The surface covered on this target, a PemK family transcriptional regulator from Paenibacillus, consists of several strands, a short helical stretch and the loop that follows it. Hydrophobic side chains lie there among charged ones. The binder is a nanobody.

Target sequence: MAVAVERVTREVKKMDVWIANLGETNGVKTNIQKGQRPVIVMSNNIGNKYSPVVMVVPLSAQTQKGNLPTHVLLDKDKCGFDRHSVALFEQMRVLDKKDLACKVASIPHEYESSLNSTYKVVAGIN

Starting nanobody: AVQLQASGGGFVQPGGSLRLSCAASGFTINAGGMGWFRQAPGKEREFVSYIIVGDGDTYYADSVKGRFTISRDNSKNTVYLQMNSLRAEDTATYYCAKPTISIDSPSNFFKQYWGQGTQVTVSS

Predicted starting complex, target first:
């Protein structure tokens, strides 16, 4: 059953945190984040404005497993989350904008350098 | 302890205006967002408005868009809801909340309320 969620039409911007629908596996076990999850938008704002799709990085509360160079730790108090969390850049994916349900936060600017650097790590860029 | 105090409710005729206030103590409004929710008798609580602290973006339920305005005053650690063009359907208890953005349970975002409500009654 789809819940009717009223929202203001707003642009999707880099560093936004949205609740997103990441799909389901229909009972197939997977290591990929699924279901409704918070994600950080990491695509650039020209693409965000004009493309029907965005690039996103899902968040996880499993910070004790997140010592990989493709992870960025996010402080719960600075970001407004219930728990410390980690951005999982190895699970970066494209989403249709229609799968973005609602914007819930914006990542503080102080994290931008870390996020950009970790994207380079995932992509193998020096 | 974290406390949120909603105030400013009352009785008003259709077409009138009210301004609700939500004062926070025990924390500073500096991350995530703050929101207003309402509950009419016999109905489930529903989302009204949300402000994202970091970039100032605002979000409104379609039923209140254009009539209500959320804002904040960091010097007073307070969030406001200016309600204009009030209708009978706006009659409810209004709650402010600092929703905790749940990393593992995203469906719960709009269900967290941290304060006593303030009654708004719109009638002739």
């Amino acid at each position: 059953m789809a819940v009717a969620v009223e929202r203001v039409t707003r642009e999707v911007k880099k560093m936004d945190v949205w609740i997103a629908n990441l799909g389901e596996t229909n009972g197939v076990k997977t290591n990929i984040q699924k279901g409704q999850r918070p994600v950080i938008v990491m695509s650039n704002n020209i693409g965000n404005k004009y493309s029907p799709v965005v690039m996103v990085v899902p968040l996880s509360a499993q910070t004790q497993k997140g010592n990989l160079p493709t992870h960025v730790l996010l402080d719960k108090d600075k970001c407004g989350f219930d728990r410390h969390s980690v951005a999982l850049f190895e699970q970066m994916r494209v989403l249709d904008k229609k799968d973005l349900a609602c914007k819930v936060a914006s990542i503080p600017h102080e994290y931008e350098s870390s996020l950009n650097s970790t994207y380079k790590v995932v992509a193998g860029i020096n | 302890a974290v406390q949120l105090q909603a105030s400013g409710g009352g009785f008003v005729q259709p077409g009138g205006s009210l301004r609700l206030s939500c004062a926070a103590s025990g924390f500073t409004i500096n991350a995530g967002g703050m929101g207003w929710f309402r509950q009419a008798p016999g109905k489930e609580r529903e989302f009204v408005s949300y402000i994202i602290v970091g970039d100032g973006d605002t979000y409104y339920a379609d039923s209140v868009k254009g009539r209500f305005t959320i804002s904040r005053d960091n010097s007073k650690n307070t969030v406001y809801l200016q309600m204009n063009s009030l209708r009978a359907e706006d009659t409810a208890t209004y709650y402010c909340a600092k929703p905790t953005i749940s990393i593992d349970s995203p469906s719960n975002f709009f269900k967290q309320y941290w304060g006593q409500g303030t009654q708004v009654t719109v009638s002739s």

Residues are numbered sequentially along each chain, without an antibody numbering scheme. Every structure and outcome here is computed, with no affinity experiment behind it.

## Mutant 1

What happens with A to G at position 31, in the binder's CDR1, and I to V at position 101, in CDR3?

Prediction: The pair is expected to help, and this mutant becomes the running best. A31 rested against target K78, whereas G31 makes backbone hydrogen bonds with target K78 and S106. V101 still meets target F81, D82 and V104, and adds a backbone bond to G80. Although binder Y50 loses a hydrogen bond, the smaller residues may let the main chains pair more closely.

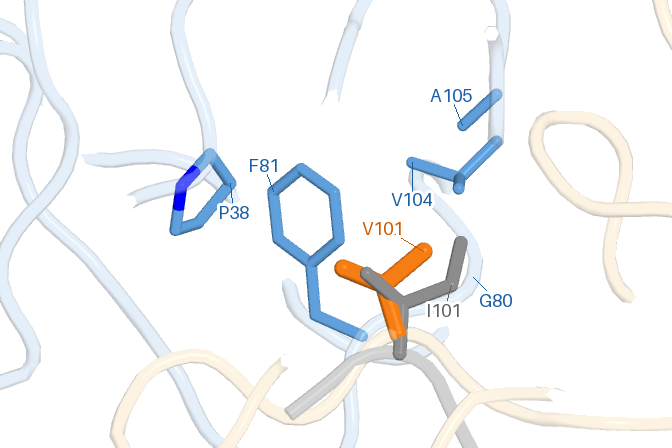
I to V at position 101 beside target G80, F81 and V104, with the old side chain gray, the new one orange and target residues blue. The close-ups each come from a single predicted structure, whose polar contacts are dashed; the discussion ignores those that don't recur across predictions.

## Mutant 2

How does CDR3 respond to D to L at position 104 and F to P at position 109?

Prediction: The mutant underperforms in silico. D104 formed salt bridges with target R37 and R83, while leucine only leans on R83. Proline touches target I19 in place of V104. Losing either the charge or the aromatic ring could be responsible.

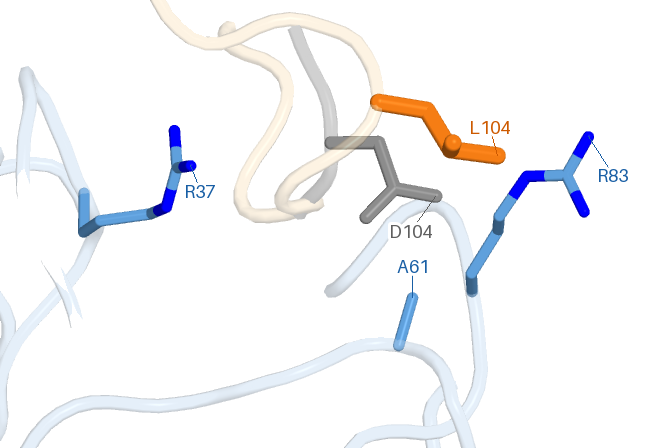
D to L at position 104, with target R37, A61 and R83.

## Mutant 3

What about G to L at position 31, with D to Y at position 55 in CDR2?

Prediction: A large loss is predicted. The binder cannot be placed reliably, so its new contacts are unknown. Leucine may crowd the spot where glycine bonded to the target backbone, and tyrosine cannot replace D55's salt bridge to target K103.

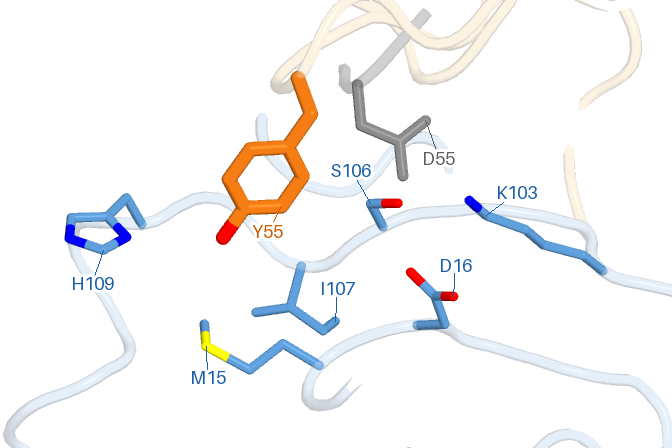
D to Y at position 55, with target D16, K103 and S106.

## Mutant 4

What follows from G to T at position 33, in CDR1, and T to A at position 100, in CDR3?

Prediction: The edits are predicted to be tolerated, and the running best stays. T33 gains a hydrogen bond to the backbone of target V104, while A100 keeps target D82 but gives up F81. The two effects may cancel.

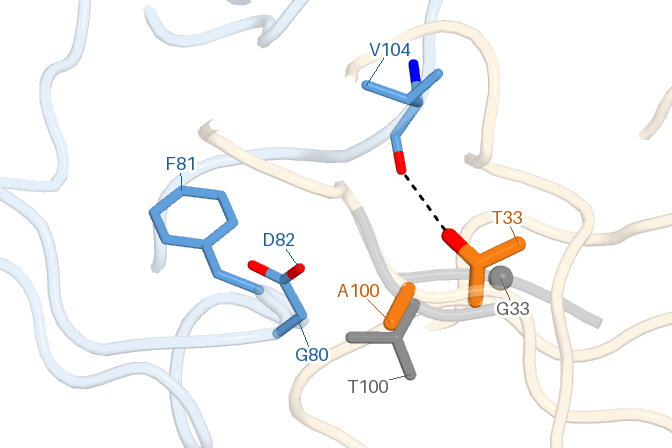
T to A at position 100 and G to T at position 33, with target F81, D82 and V104.

## Mutant 5

Where do N to S at position 30, G to A at position 32 and P to S at position 106 lead?

Prediction: Together they are expected to hurt. Both CDR1 positions lose their faint contacts, and the binder shifts. In CDR3, P106 lay against target I19, Q36 and P38, but serine only grazes Q36, so lost packing is a plausible cause.

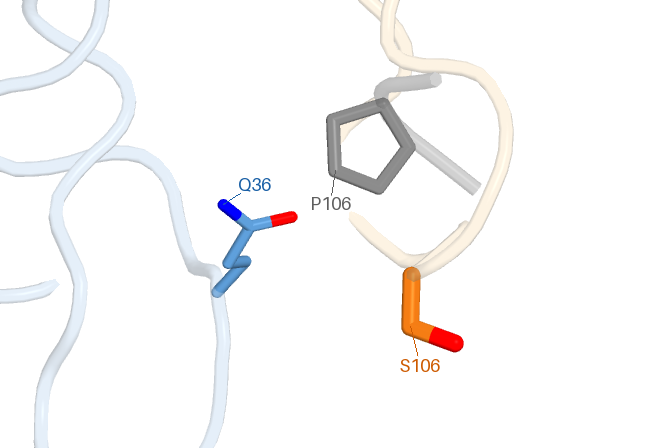
P to S at position 106 near target Q36, with the old binder laid onto the new pose.

## Mutant 6

How does the design fare with Y to R at position 59, T to S at position 100 and S to G at position 107?

Prediction: It is inferior by the score. In CDR2, Y59 lay against target V8 and K103, whereas arginine brings a like charge near target R10. S100 hydrogen-bonds to target D82, and position 107 remains marginal. New bonds appear elsewhere, but binder V101 loses both backbone bonds, which may add to the cost of repulsion.

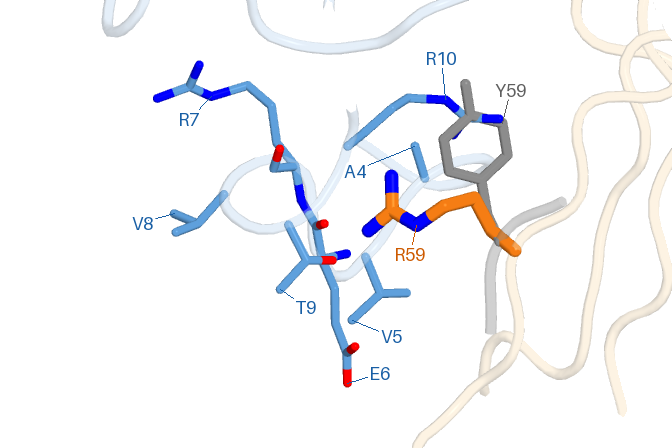
Y to R at position 59, with target V8, T9 and R10.

## Mutant 7

What should we expect from N to R at position 30, D to N at position 57 and S to N at position 102?

Prediction: The set is predicted to be severely damaging. Neutralizing D57 in CDR2 removes a salt bridge to target K103, and N102 touches target D82 without serine's hydrogen bond. Position 30 stays peripheral, so those two polar losses are the likelier causes.

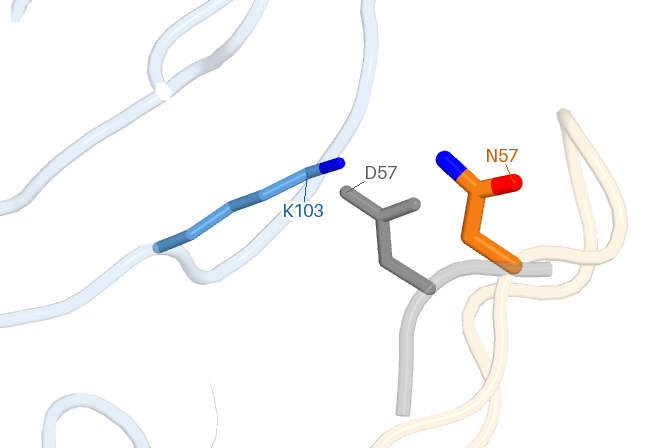
D to N at position 57, with target K103.

## Mutant 8

What comes of I to N at position 29, in CDR1, and I to M at position 52, in CDR2?

Prediction: This mutant underperforms badly in silico, and no dependable binding arrangement emerges. I52 sat against target K103, V104 and A105, where its branched shape may matter. I29 had no lasting target contact but could support its own loop.

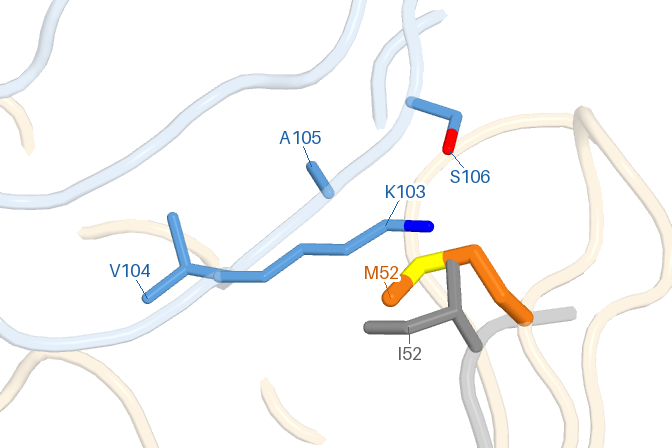
I to M at position 52, with target K103 through S106.

## Mutant 9

And if CDR1 takes N to Q at position 30 and G to D at position 31?

Prediction: The edits are expected to hurt greatly. The modelled complex is too uncertain to read contacts from, though aspartate may disturb the backbone bonds that G31 made with target K78 and S106.

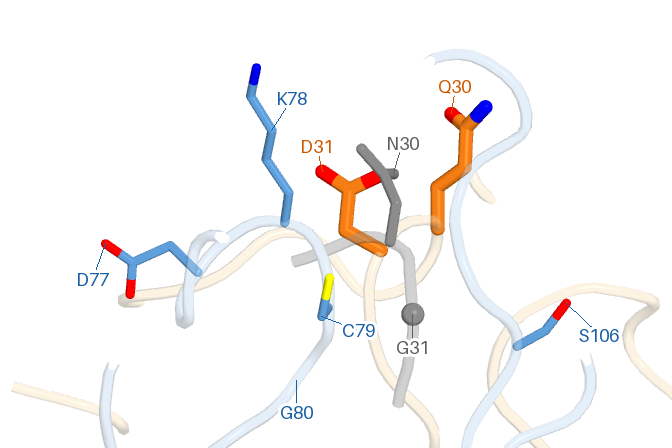
G to D at position 31 and N to Q at position 30, laid onto the earlier pose, with target D77, K78 and S106.

## Mutant 10

What is the effect of G to L at position 54, S to R at position 102 and D to E at position 104?

Prediction: This is a large predicted gain, and all three edits enter the running best. L54 gives CDR2 a new hydrophobic contact with target P108. R102 lies against target D82, giving up serine's hydrogen bond. E104 keeps the salt bridge to target R37, loses that to R83, and reaches A61, hydrogen-bonding to its backbone. Longer reach may explain the gain, but no edit is tested alone.

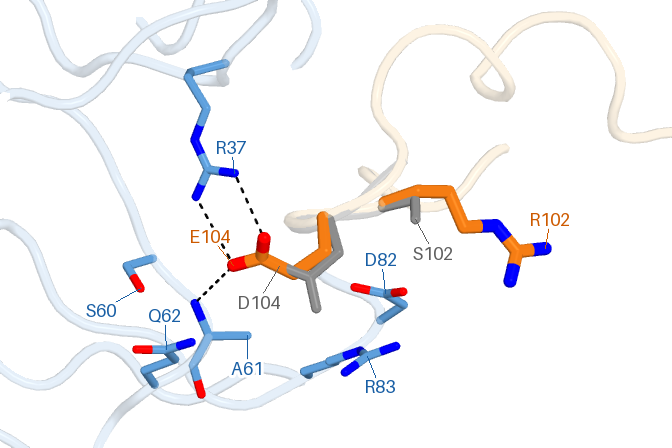
D to E at position 104 and S to R at position 102, with target R37, A61 and D82.

## Mutant 11

What do P to L at position 99 and Q to K at position 112 do in CDR3?

Prediction: They are predicted to be advantageous, and both are carried forward. L99 only brushes target G80, and K112 makes no persistent contact. Packing elsewhere is both gained and lost, so the contacts offer no clear explanation.

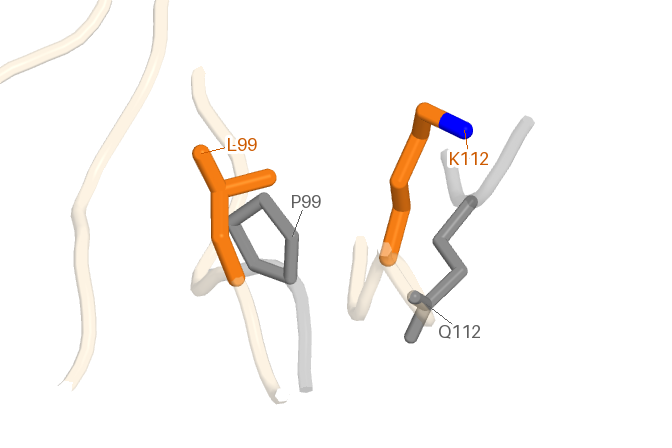
P to L at position 99 and Q to K at position 112, with no target residue close enough to draw.

## Mutant 12

How do G to D at position 32, D to Y at position 57 and I to L at position 103 compare with the running best?

Prediction: The result is a predicted loss. Y57 touches target K103 but cannot form the salt bridge. In CDR3, L103 trades target P38, L59 and S60 for R83 and S85. D32 hardly meets the target, while binder N30 and G31 lose their hold on target D77 and K78. Any of these changes could contribute.

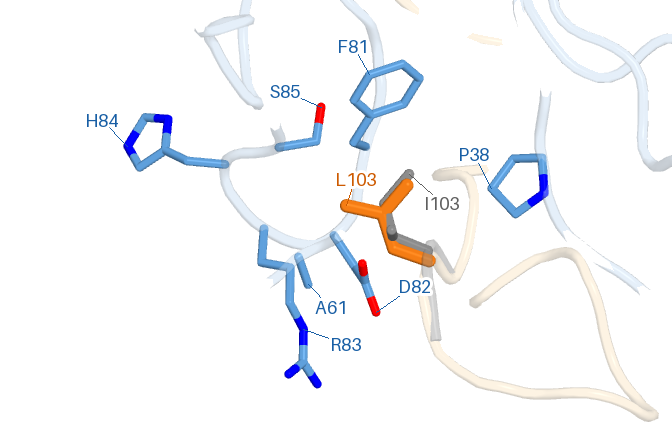
I to L at position 103, with target P38, A61, F81 and S85.

## Mutant 13

What results from G to M at position 31, Y to Q at position 59 and I to Y at position 103?

Prediction: The mutant is far inferior by the score. M31 lacks glycine's backbone bonds, and Q59 lets go of target K103. Y103 retains isoleucine's packing and exchanges a hydrogen bond to target D82 for one to S85, so suspicion falls more on the other two edits.

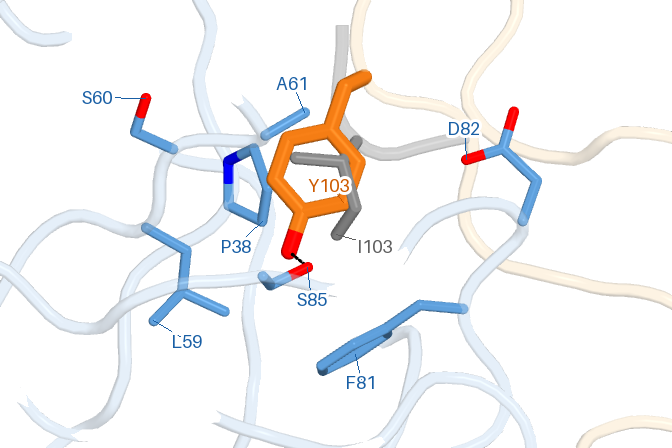
I to Y at position 103, with target P38, L59, F81 and S85.

## Mutant 14

Which way do I to Q at position 52 and R to N at position 102 move the design?

Prediction: They are expected to hurt a great deal. Q52 hydrogen-bonds to the backbone of target V104, but packing that spanned K103 to S106 shrinks to A105. N102 scarcely reaches target D82, and the binder moves. This strand seems to prefer isoleucine, although N102 also appeared in an earlier large loss.

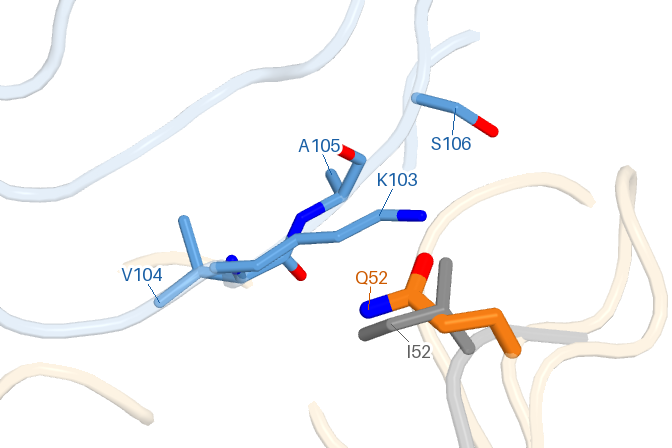
I to Q at position 52, with target K103 through S106.

## Mutant 15

What if we combine N to S at position 30, G to N at position 31 and T to A at position 100?

Prediction: The combination is about level in silico and is not kept. S30 loses target D77 and K78, while A100 still touches F81 and D82. As the binder shifts, N31 rests on target K78 and bonds backbone to backbone with G80, perhaps compensating for glycine's lost bonds.

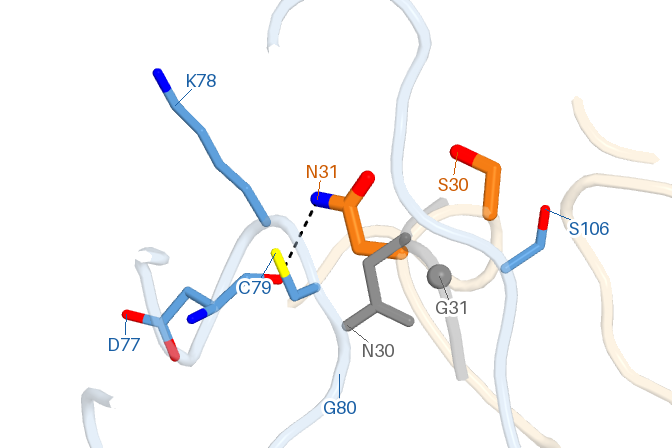
G to N at position 31 and N to S at position 30, with target D77, K78 and G80.

## Mutant 16

How does CDR3 take L to I at position 99 and R to Q at position 102?

Prediction: The mutant underperforms in silico. I99 loses a faint contact with target G80, and Q102 lies against target D82 as arginine did. Removing a positive charge beside that aspartate may matter, but the contacts say little.

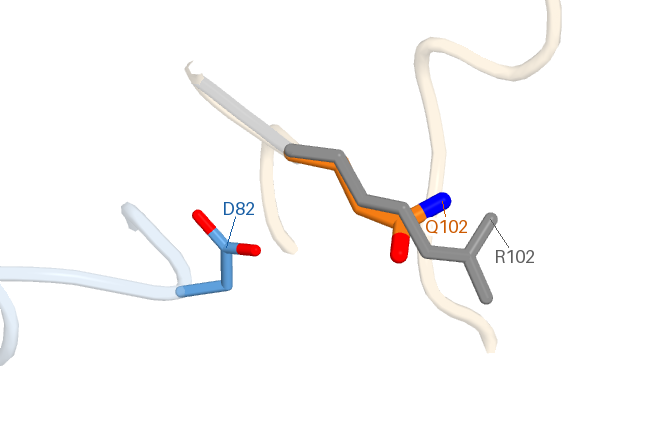
R to Q at position 102, with target D82.

## What does this target want?

The best design overall is mutant 11, which includes the edits of mutants 1 and 10 and far outperforms the start in silico.

Its sequence: AVQLQASGGGFVQPGGSLRLSCAASGFTINGGGMGWFRQAPGKEREFVSYIIVLDGDTYYADSVKGRFTISRDNSKNTVYLQMNSLRAEDTATYYCAKLTVRIESPSNFFKKYWGQGTQVTVSS

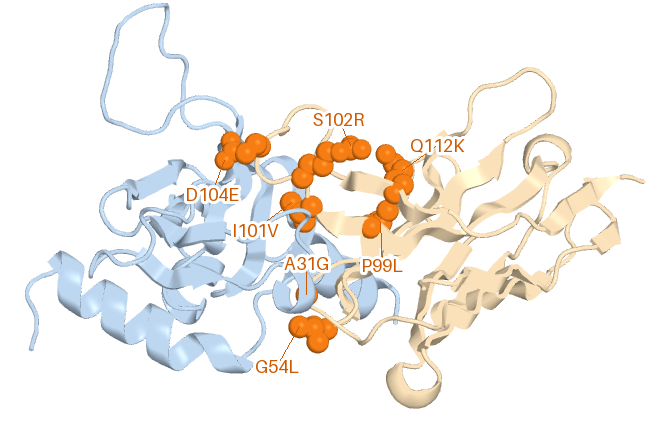
The whole final complex, with the target pale blue, the binder pale orange and side chains that differ from the start as orange spheres.

Because edits always came in groups, preferences at single positions are inferences. The predictions favor close backbone pairing, with binder G31 against target K78 and S106, and binder V101 against target G80 and D82. They favor branched hydrophobic side chains too: I52 along the target strand around V104, L54 on target P108, and I103 among target P38, L59 and F81. The rings of binder Y59, P106 and F109 extend this packing.

For charge, they favor aspartates at binder positions 55 and 57 facing target K103, glutamate at 104 facing target R37, and arginine at 102 beside target D82.

They argue against removing those acids, replacing binder I52, or placing arginine at binder position 59 near target R10. Leucine, methionine and aspartate at binder position 31 each accompany large predicted losses, though asparagine there is tolerated in a shifted pose.